# Designing a nanobody against an mRNA interferase

Target mRNA interferase: MPEYKRGDVWLANLNPVTGSEQGRTRPVIIIQNEIANEYSPVVIIAAMTTTVGSQKYPTEVHVSAPEGGLRRDSVILLNQIRTIDKKRLIERWGRLSPKTMKKLDEALKISLGLVPL

Starting nanobody (VHH): DVQLVESGGGLVQPGGSLRLSCAASGRITSSNPMGWFRQAPGKEREFVVAIYGSGSTDDAVSLEGRFTISRDNAKNTVYLQINSLRPEDTAVYYCASSRDPDDDYALVEINYDYWGQGTLVTVSS

Backbone model:
């Protein structure tokens, strides 16, 4: 049985999508609590994309390869949060460090309006 | 219609070099990621190298930098330079391209929409 943990990096199929939503197959990070990870048929994830732009936003977290099993430097997009069925998860690549997860938690609070900018 | 046509495969000696070509046609341009994959007998197809619209490249770490991709935009062609060939490099080499321009995980095989027929590279033992 697959084990799903907060901070795990998974390859996931995000299609279909509409508009500016991140789609296609790409790495995602599980941000859901561990009780839901164990019992729910769904997980809450944030999408990742490659690191190309020069601008940084407070809802973005940069991660250098090979952390989390990434083969490219990547950006976690805390403004691209989705609830997806676990069947969309294809392959576990690794897990982010506790330090990266602290940065992710702050970006998530900002994205959800739980703290002031 | 998109077509990807590989060429340059053949029989080579260990330690030798070979350059493969992939000519792209149709809607594929220098903005589209292109990559090379290979499949050895009895094995799953594996990522080799890719080039992004930005010109940046990515390669499989296990190949120790022996595989280099380049692009000639005027000819809409990508090249795979293979150096220090070893018998384990014997495989069918496939060129592939994504219809999405730029930046998203060219090492992920299922993101590639178009595939060439493959060209066989045989390294004598």
């Amino acid at each position: 049985m697959p084990e799903y943990k907060r901070g795990d990096v998974w390859l996931a199929n995000l299609n279909p999508v509409t508009g500016s939503e991140q789609g296609r197959t790409r790495p995602v990070i599980i941000i859901q609590n561990e009780i839901a990870n164990e019992y729910s048929p769904v997980v809450i994830i944030a999408a990742m994309t490659t690191t190309v732009g020069s601008q940084k936003y407070p809802t973005e977290v940069h991660v250098s390869a090979p952390e989390g099993g990434l083969r490219r430097d990547s950006v976690i997009l805390l403004n691209q949060i989705r609830t997806i069925d676990k069947k969309r998860l294809i392959e576990r690549w690794g897990r982010l460090s506790p330090k990266t997860m602290k940065k992710l938690d702050e970006a998530l609070k900002i994205s959800l309006g739980l703290v002031p900018l | 219609d998109v077509q990807l046509v590989e060429s340059g495969g053949g029989l080579v000696q260990p330690g030798g070099s070979l350059r493969l070509s992939c000519a792209a046609s149709g809607r594929i341009t220098s903005s589209n990621p292109m990559g090379w994959f290979r499949q050895a007998p009895g094995k799953e197809r594996e990522f080799v190298v890719a080039i992004y619209g930005s010109g940046s490249t990515d390669d499989a770490v296990s190949l120790e930098g022996r595989f280099t991709i380049s692009r000639d935009n005027a000819k809409n062609t990508v090249y795979l330079q293979i150096n220090s060939l070893r018998p384990e490099d014997t495989a069918v080499y496939y060129c592939a391209s994504s219809r999405d321009p730029d930046d998203d995980y060219a090492l992920v095989e299922i993101n590639y929409d178009y595939w060439g027929q493959g060209t066989l590279v045989t390294v004598s033992s």

The target site combines strand residues, including Thr25, Arg26, Pro27, Thr49, Ser74 and Trp93, with loop residues, including Arg24, Thr50, Thr51, Arg71 and Arg72. The binder approaches through its CDR2 and CDR3 loops. Numbering runs sequentially along each chain rather than following an antibody scheme.

All structures and binding effects here come from a computer model's assessment of the interface, not from measurement. Each round edits the incumbent, the best design so far, and is judged against it.

## Round 1: Y52W and N111D

What happens when Y52W in CDR2 accompanies N111D in CDR3?

Prediction: The variant is predicted to bind worse, and both edits are dropped. In the incumbent, Tyr52 hydrogen-bonds to and rests against target Arg72, while the binder's Asn111 does both with target Arg24 and Thr25. The model cannot place the variant reliably, and this pair alone cannot show which edit is responsible.

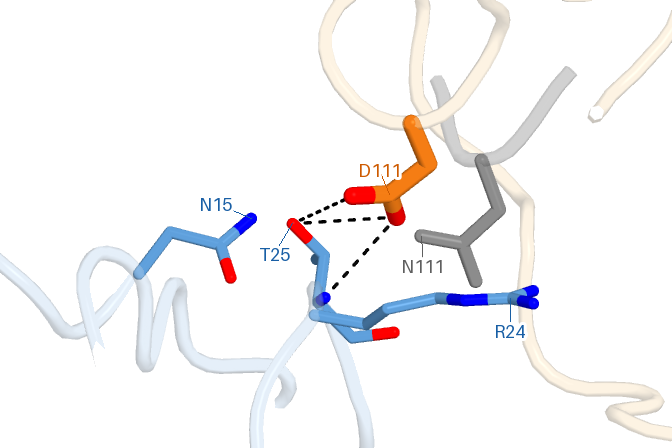
N111D beside target Asn15, Arg24 and Thr25, with the old side chain gray, the new one orange and target residues blue. Here and below, any dashes link polar atoms that lie close in one sampled model; the text goes by what most predictions agree on, which may be fewer bonds.

## Round 2: Y52W

How does Y52W fare alone?

Prediction: By the model, this design is less likely to bind, so the starting sequence stays. No dependable pose emerges. Tryptophan remains aromatic but is bulkier and lacks tyrosine's hydroxyl, so it may fail to reproduce the hydrogen bond and fit with target Arg72.

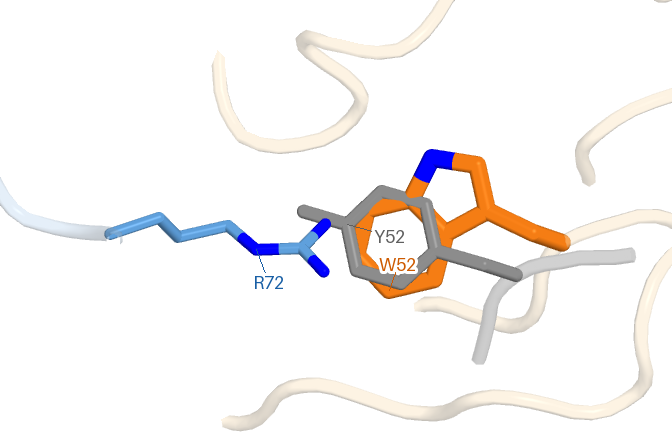
Y52W beside target Arg72.

## Round 3: V108I and N111L

What follows from V108I and N111L, both in CDR3?

Prediction: Worse binding is predicted, and neither edit is kept. The incumbent's Val108 lies against target Leu11 and Thr25. Isoleucine may crowd that spot, and leucine cannot make Asn111's side-chain hydrogen bond to the target's Thr25 backbone. With paired edits and no trustworthy pose, both explanations remain tentative.

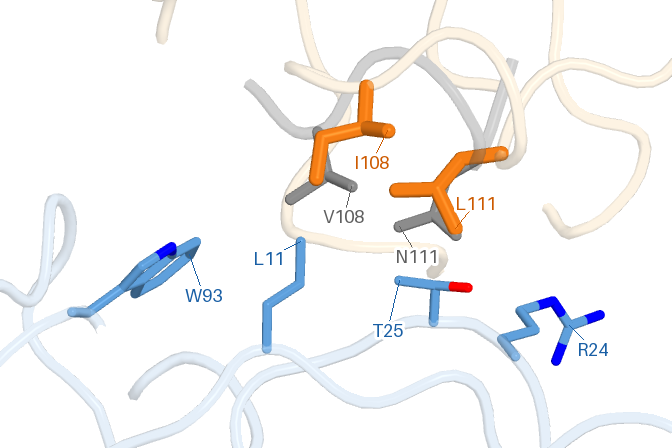
V108I and N111L with target Leu11, Arg24, Thr25 and Trp93.

## Round 4: Y105R

How does the interface respond to Y105R in CDR3?

Prediction: The model finds binding less likely, and the incumbent stands. Its Tyr105 nestles among target Arg26, Pro27, Thr49 and Thr50 and hydrogen-bonds to Ser74. The variant's placement is uncertain, but exchanging a ring for a positive charge plausibly suits this arginine-rich surface poorly.

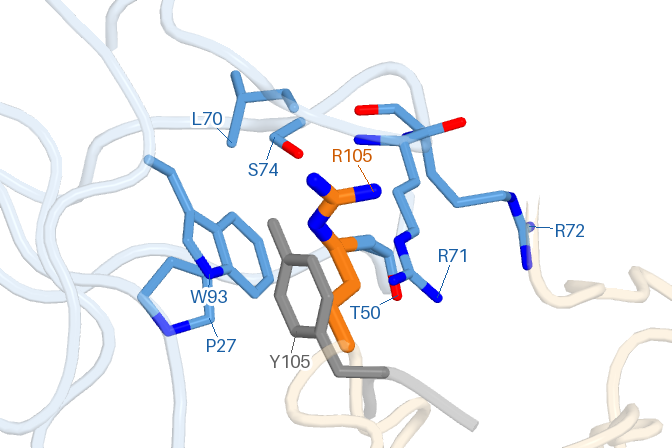
Y105R with target residues including Pro27, Thr50, Arg72 and Ser74.

## Round 5: T57V and N111D

What does T57V in CDR2 do together with N111D?

Prediction: This pair is predicted to bind better and enters the incumbent. The binder's Thr57 has no steady contact, and Val57 only grazes target Arg71 and Arg72. Its Asp111 gives up asparagine's hydrogen bonds and merely brushes target Arg24.

Elsewhere, the binder's Asp59 and Asp102 gain salt bridges to target Arg71 and Arg24, respectively, and its Ser56 settles against target Arg72. Binder residues Asp104, Leu107 and Ile110 lose contacts with target Thr49, Arg71 and Thr25, respectively. The new charge pairs may outweigh those losses, though neither edit can be credited alone.

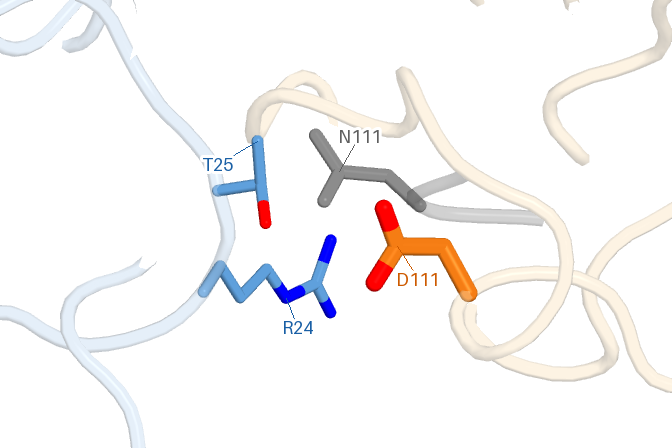
N111D with target Arg24 and Thr25.

## Round 6: D103E

What comes of lengthening an acidic CDR3 side chain through D103E?

Prediction: Binding becomes more likely, by the model, and the edit is kept. The binder's Glu103 retains Asp103's backbone hydrogen bonds to target Thr50 and Arg72 and adds a salt bridge to Arg72. The extra methylene probably brings the charge within reach. That arginine also trades a hydrogen bond with binder Ser56 for one with Tyr52.

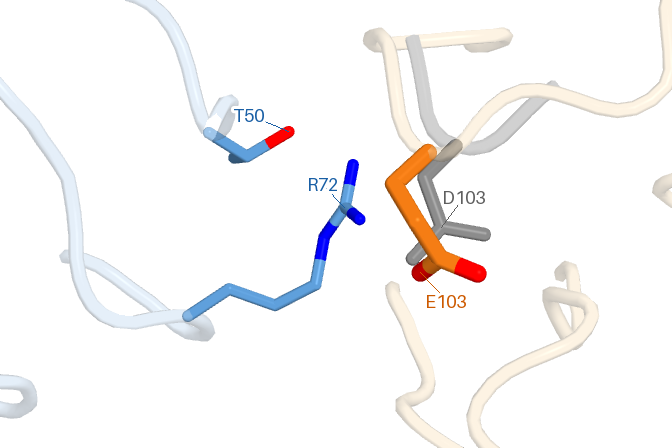
D103E with target Thr50 and Arg72.

## Round 7: A106L

How does A106L in CDR3 affect the design?

Prediction: It is predicted to bind better and becomes the incumbent. The binder's Ala106 scarcely reaches target Arg24, whereas Leu106 lies against it, plausibly using arginine's nonpolar stem. Binder Asp104 exchanges its packing and salt bridge with target Arg24 for hydrogen bonds to Gln22 and Thr49, and binder Ser56 swaps packing on target Arg72 for a hydrogen bond.

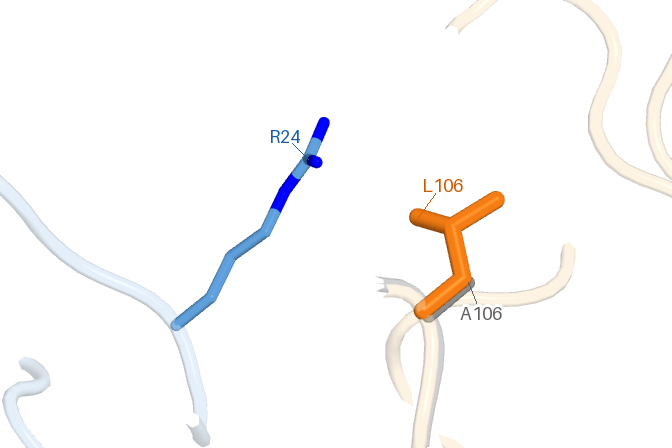
A106L beside target Arg24.

## Round 8: D104V

What is the effect of D104V in CDR3?

Prediction: The variant is far less likely to bind, by the model, and is set aside. The incumbent's Asp104 forms a salt bridge with target Arg26, hydrogen-bonds to Gln22, Thr49 and Thr50, and touches Thr51. Valine yields no reliable pose, probably because a nonpolar side chain cannot sustain this network.

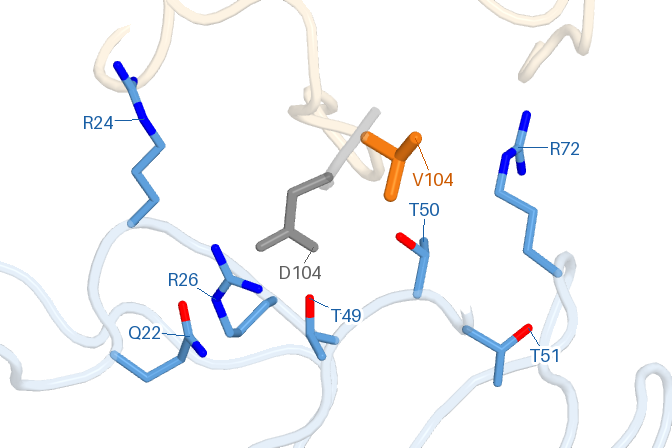
D104V with target residues including Gln22, Arg26, Thr49 and Thr50.

## Round 9: L106F and V108L

Where do the CDR3 edits L106F and V108L lead?

Prediction: Predicted binding is much worse, so the incumbent remains. Its Leu106 rests on target Arg24 and its Val108 on target Thr25. Both replacements are larger and may crowd these neighbours, but the model offers no firm pose, and the two effects cannot be separated.

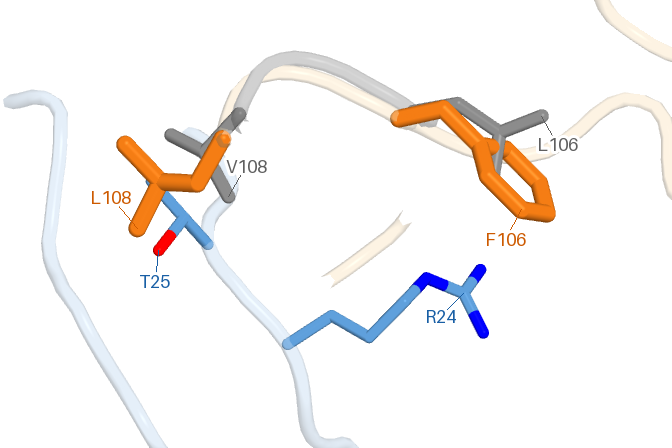
L106F and V108L with target Arg24 and Thr25.

## Round 10: D58Q and V108S

What results from D58Q in CDR2 with V108S in CDR3?

Prediction: The model makes this design more likely to bind, and both edits carry forward. The binder's Gln58 loses Asp58's salt bridge to target Arg72 but lies against Arg71 as well as Arg72. Its Ser108 keeps little of valine's contact with target Thr25. Meanwhile, binder Asp59, Leu107 and Asp111 gain packing against target Arg71, Thr25 and Arg24, respectively. This broader fit may compensate, although each edit's share is unknown.

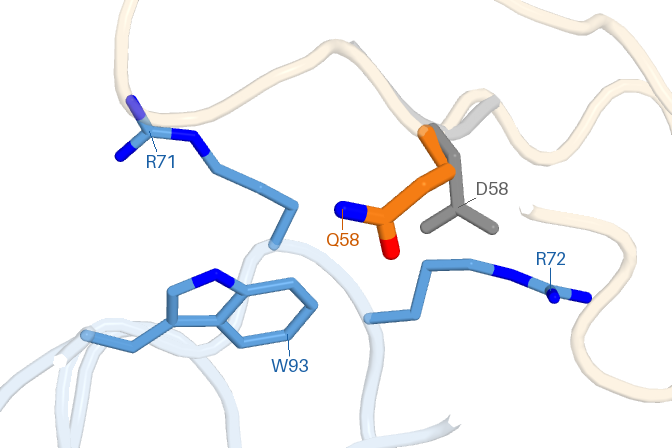
D58Q with target Arg71, Arg72 and Trp93.

## Round 11: E103S

How does E103S compare with the incumbent?

Prediction: It is predicted to bind far worse and is discarded. The binder's Glu103 holds target Thr50 and Arg72 through its backbone and Arg72 through its charge. Serine could in principle keep the backbone bonds, yet gives no convincing pose, suggesting that negative charge matters here.

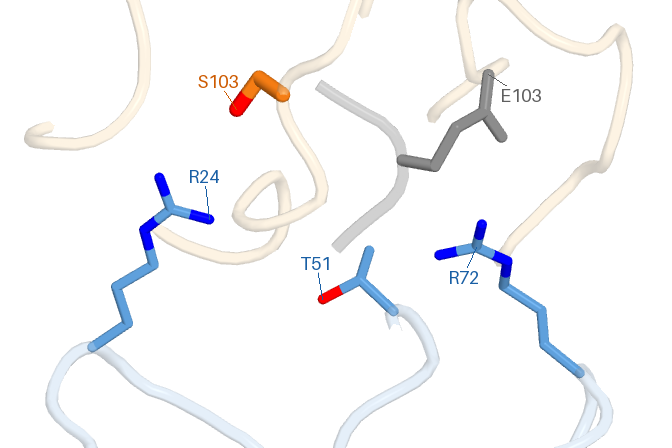
E103S laid onto the incumbent's pose, with target Arg24, Thr51 and Arg72.

## Round 12: Y105N

What happens with a small amide in place of the ring, Y105N?

Prediction: By the model, binding is far less likely, and binder Tyr105 stays. Besides its packing and its bond to target Ser74, it now makes a backbone hydrogen bond to target Arg24. The variant cannot be placed with confidence; asparagine is polar but probably too short to fill the same space.

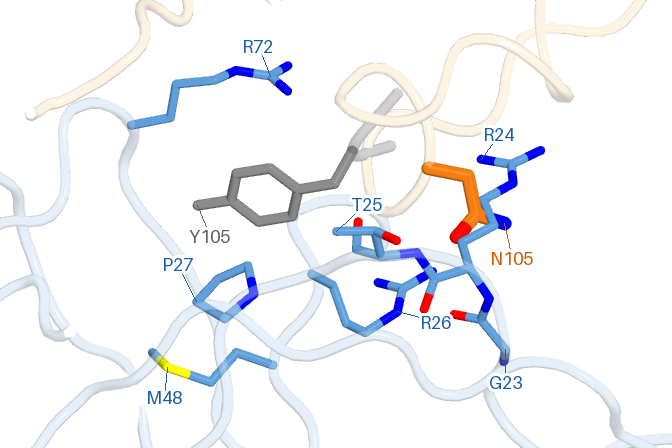
Y105N laid onto the incumbent's pose, with target residues including Arg24, Arg26, Pro27 and Met48.

## Round 13: Y52S and E103P

How does the combination of Y52S and E103P fare?

Prediction: Far worse binding is predicted, leaving the incumbent unchanged. Its Tyr52 and Glu103 both grip target Arg72. Serine removes the ring, while proline removes the charge and backbone NH and constrains the loop. Either could be responsible, and no settled pose distinguishes them.

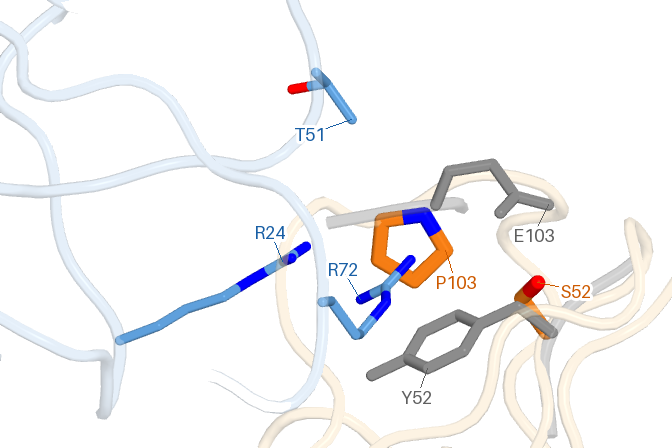
Y52S and E103P laid onto the incumbent's pose, with target Arg24, Thr51 and Arg72.

## Round 14: Y105L

What does the aliphatic replacement Y105L do?

Prediction: This variant is much less likely to bind, by the model, and is not kept. Its pose is unresolved. Leucine cannot form tyrosine's hydrogen bond to target Ser74 or offer a flat face to Arg26 and Pro27, so hydrophobicity alone seems insufficient.

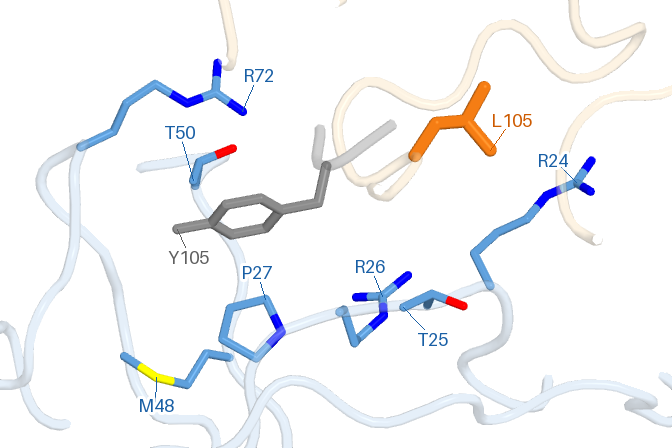
Y105L with target residues including Arg26, Pro27, Met48 and Thr50.

## Round 15: V57I

What follows from V57I in CDR2?

Prediction: The variant is predicted to bind about equally well, and the incumbent keeps Val57. Both side chains only skim target Arg71 and Arg72, which may explain the tolerance. Binder Tyr105 gains contact with target Trp93 without evident benefit.

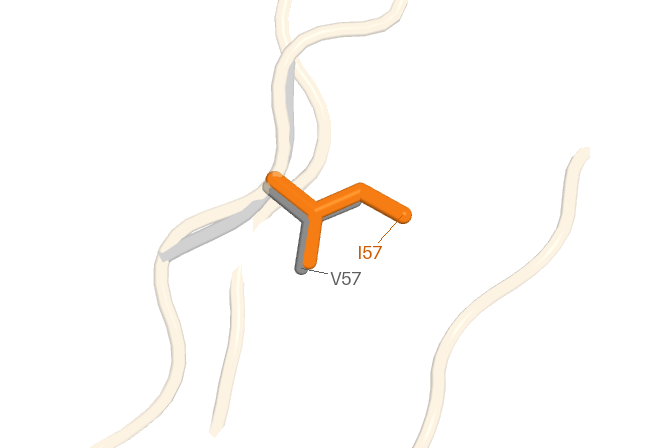
V57I, with no target residue close enough to be drawn.

## The resulting design

The overall best is the incumbent from round 10: DVQLVESGGGLVQPGGSLRLSCAASGRITSSNPMGWFRQAPGKEREFVVAIYGSGSVQDAVSLEGRFTISRDNAKNTVYLQINSLRPEDTAVYYCASSRDPDEDYLLSEIDYDYWGQGTLVTVSS

It carries T57V, D58Q, D103E, A106L, V108S and N111D. Its interface is confidently modelled, and it is predicted to bind far better than the start.

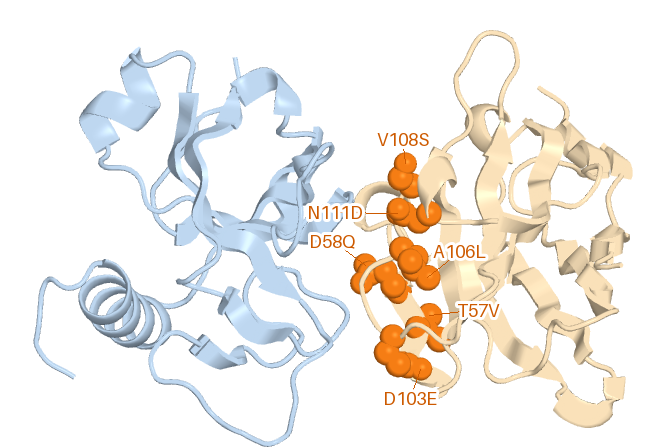
The whole final complex, with the target pale blue, the binder pale orange and side chains that differ from the start as orange spheres.

## What this target wants from a binder

The predictions favor an acidic CDR3 stretch facing the target's arginines: binder Asp102, Glu103 and Asp104 pair with target Arg24, Arg72 and Arg26, respectively. Next to them, position 105 favors tyrosine, which combines ring packing with a hydrogen bond to target Ser74. Leucine is preferred to alanine at binder position 106, although its contact with target Arg24 is not among the final design's main ones. Binder Leu107 covers target Thr25 and Trp93, and binder Asp111 rests against target Arg24.

Around target Arg71 and Arg72, the favored arrangement mixes packing with polar bonds from the binder's Tyr52, Ser56, Gln58 and Asp59, supported by framework Val61. Position 57 accepts valine or isoleucine.

The predictions argue against removing the binder's acids at 103 or 104, replacing Tyr105, or enlarging Tyr52 to tryptophan. More tentatively, because the evidence comes from paired edits, they favor keeping position 108 small and position 111 polar, and avoiding phenylalanine at 106.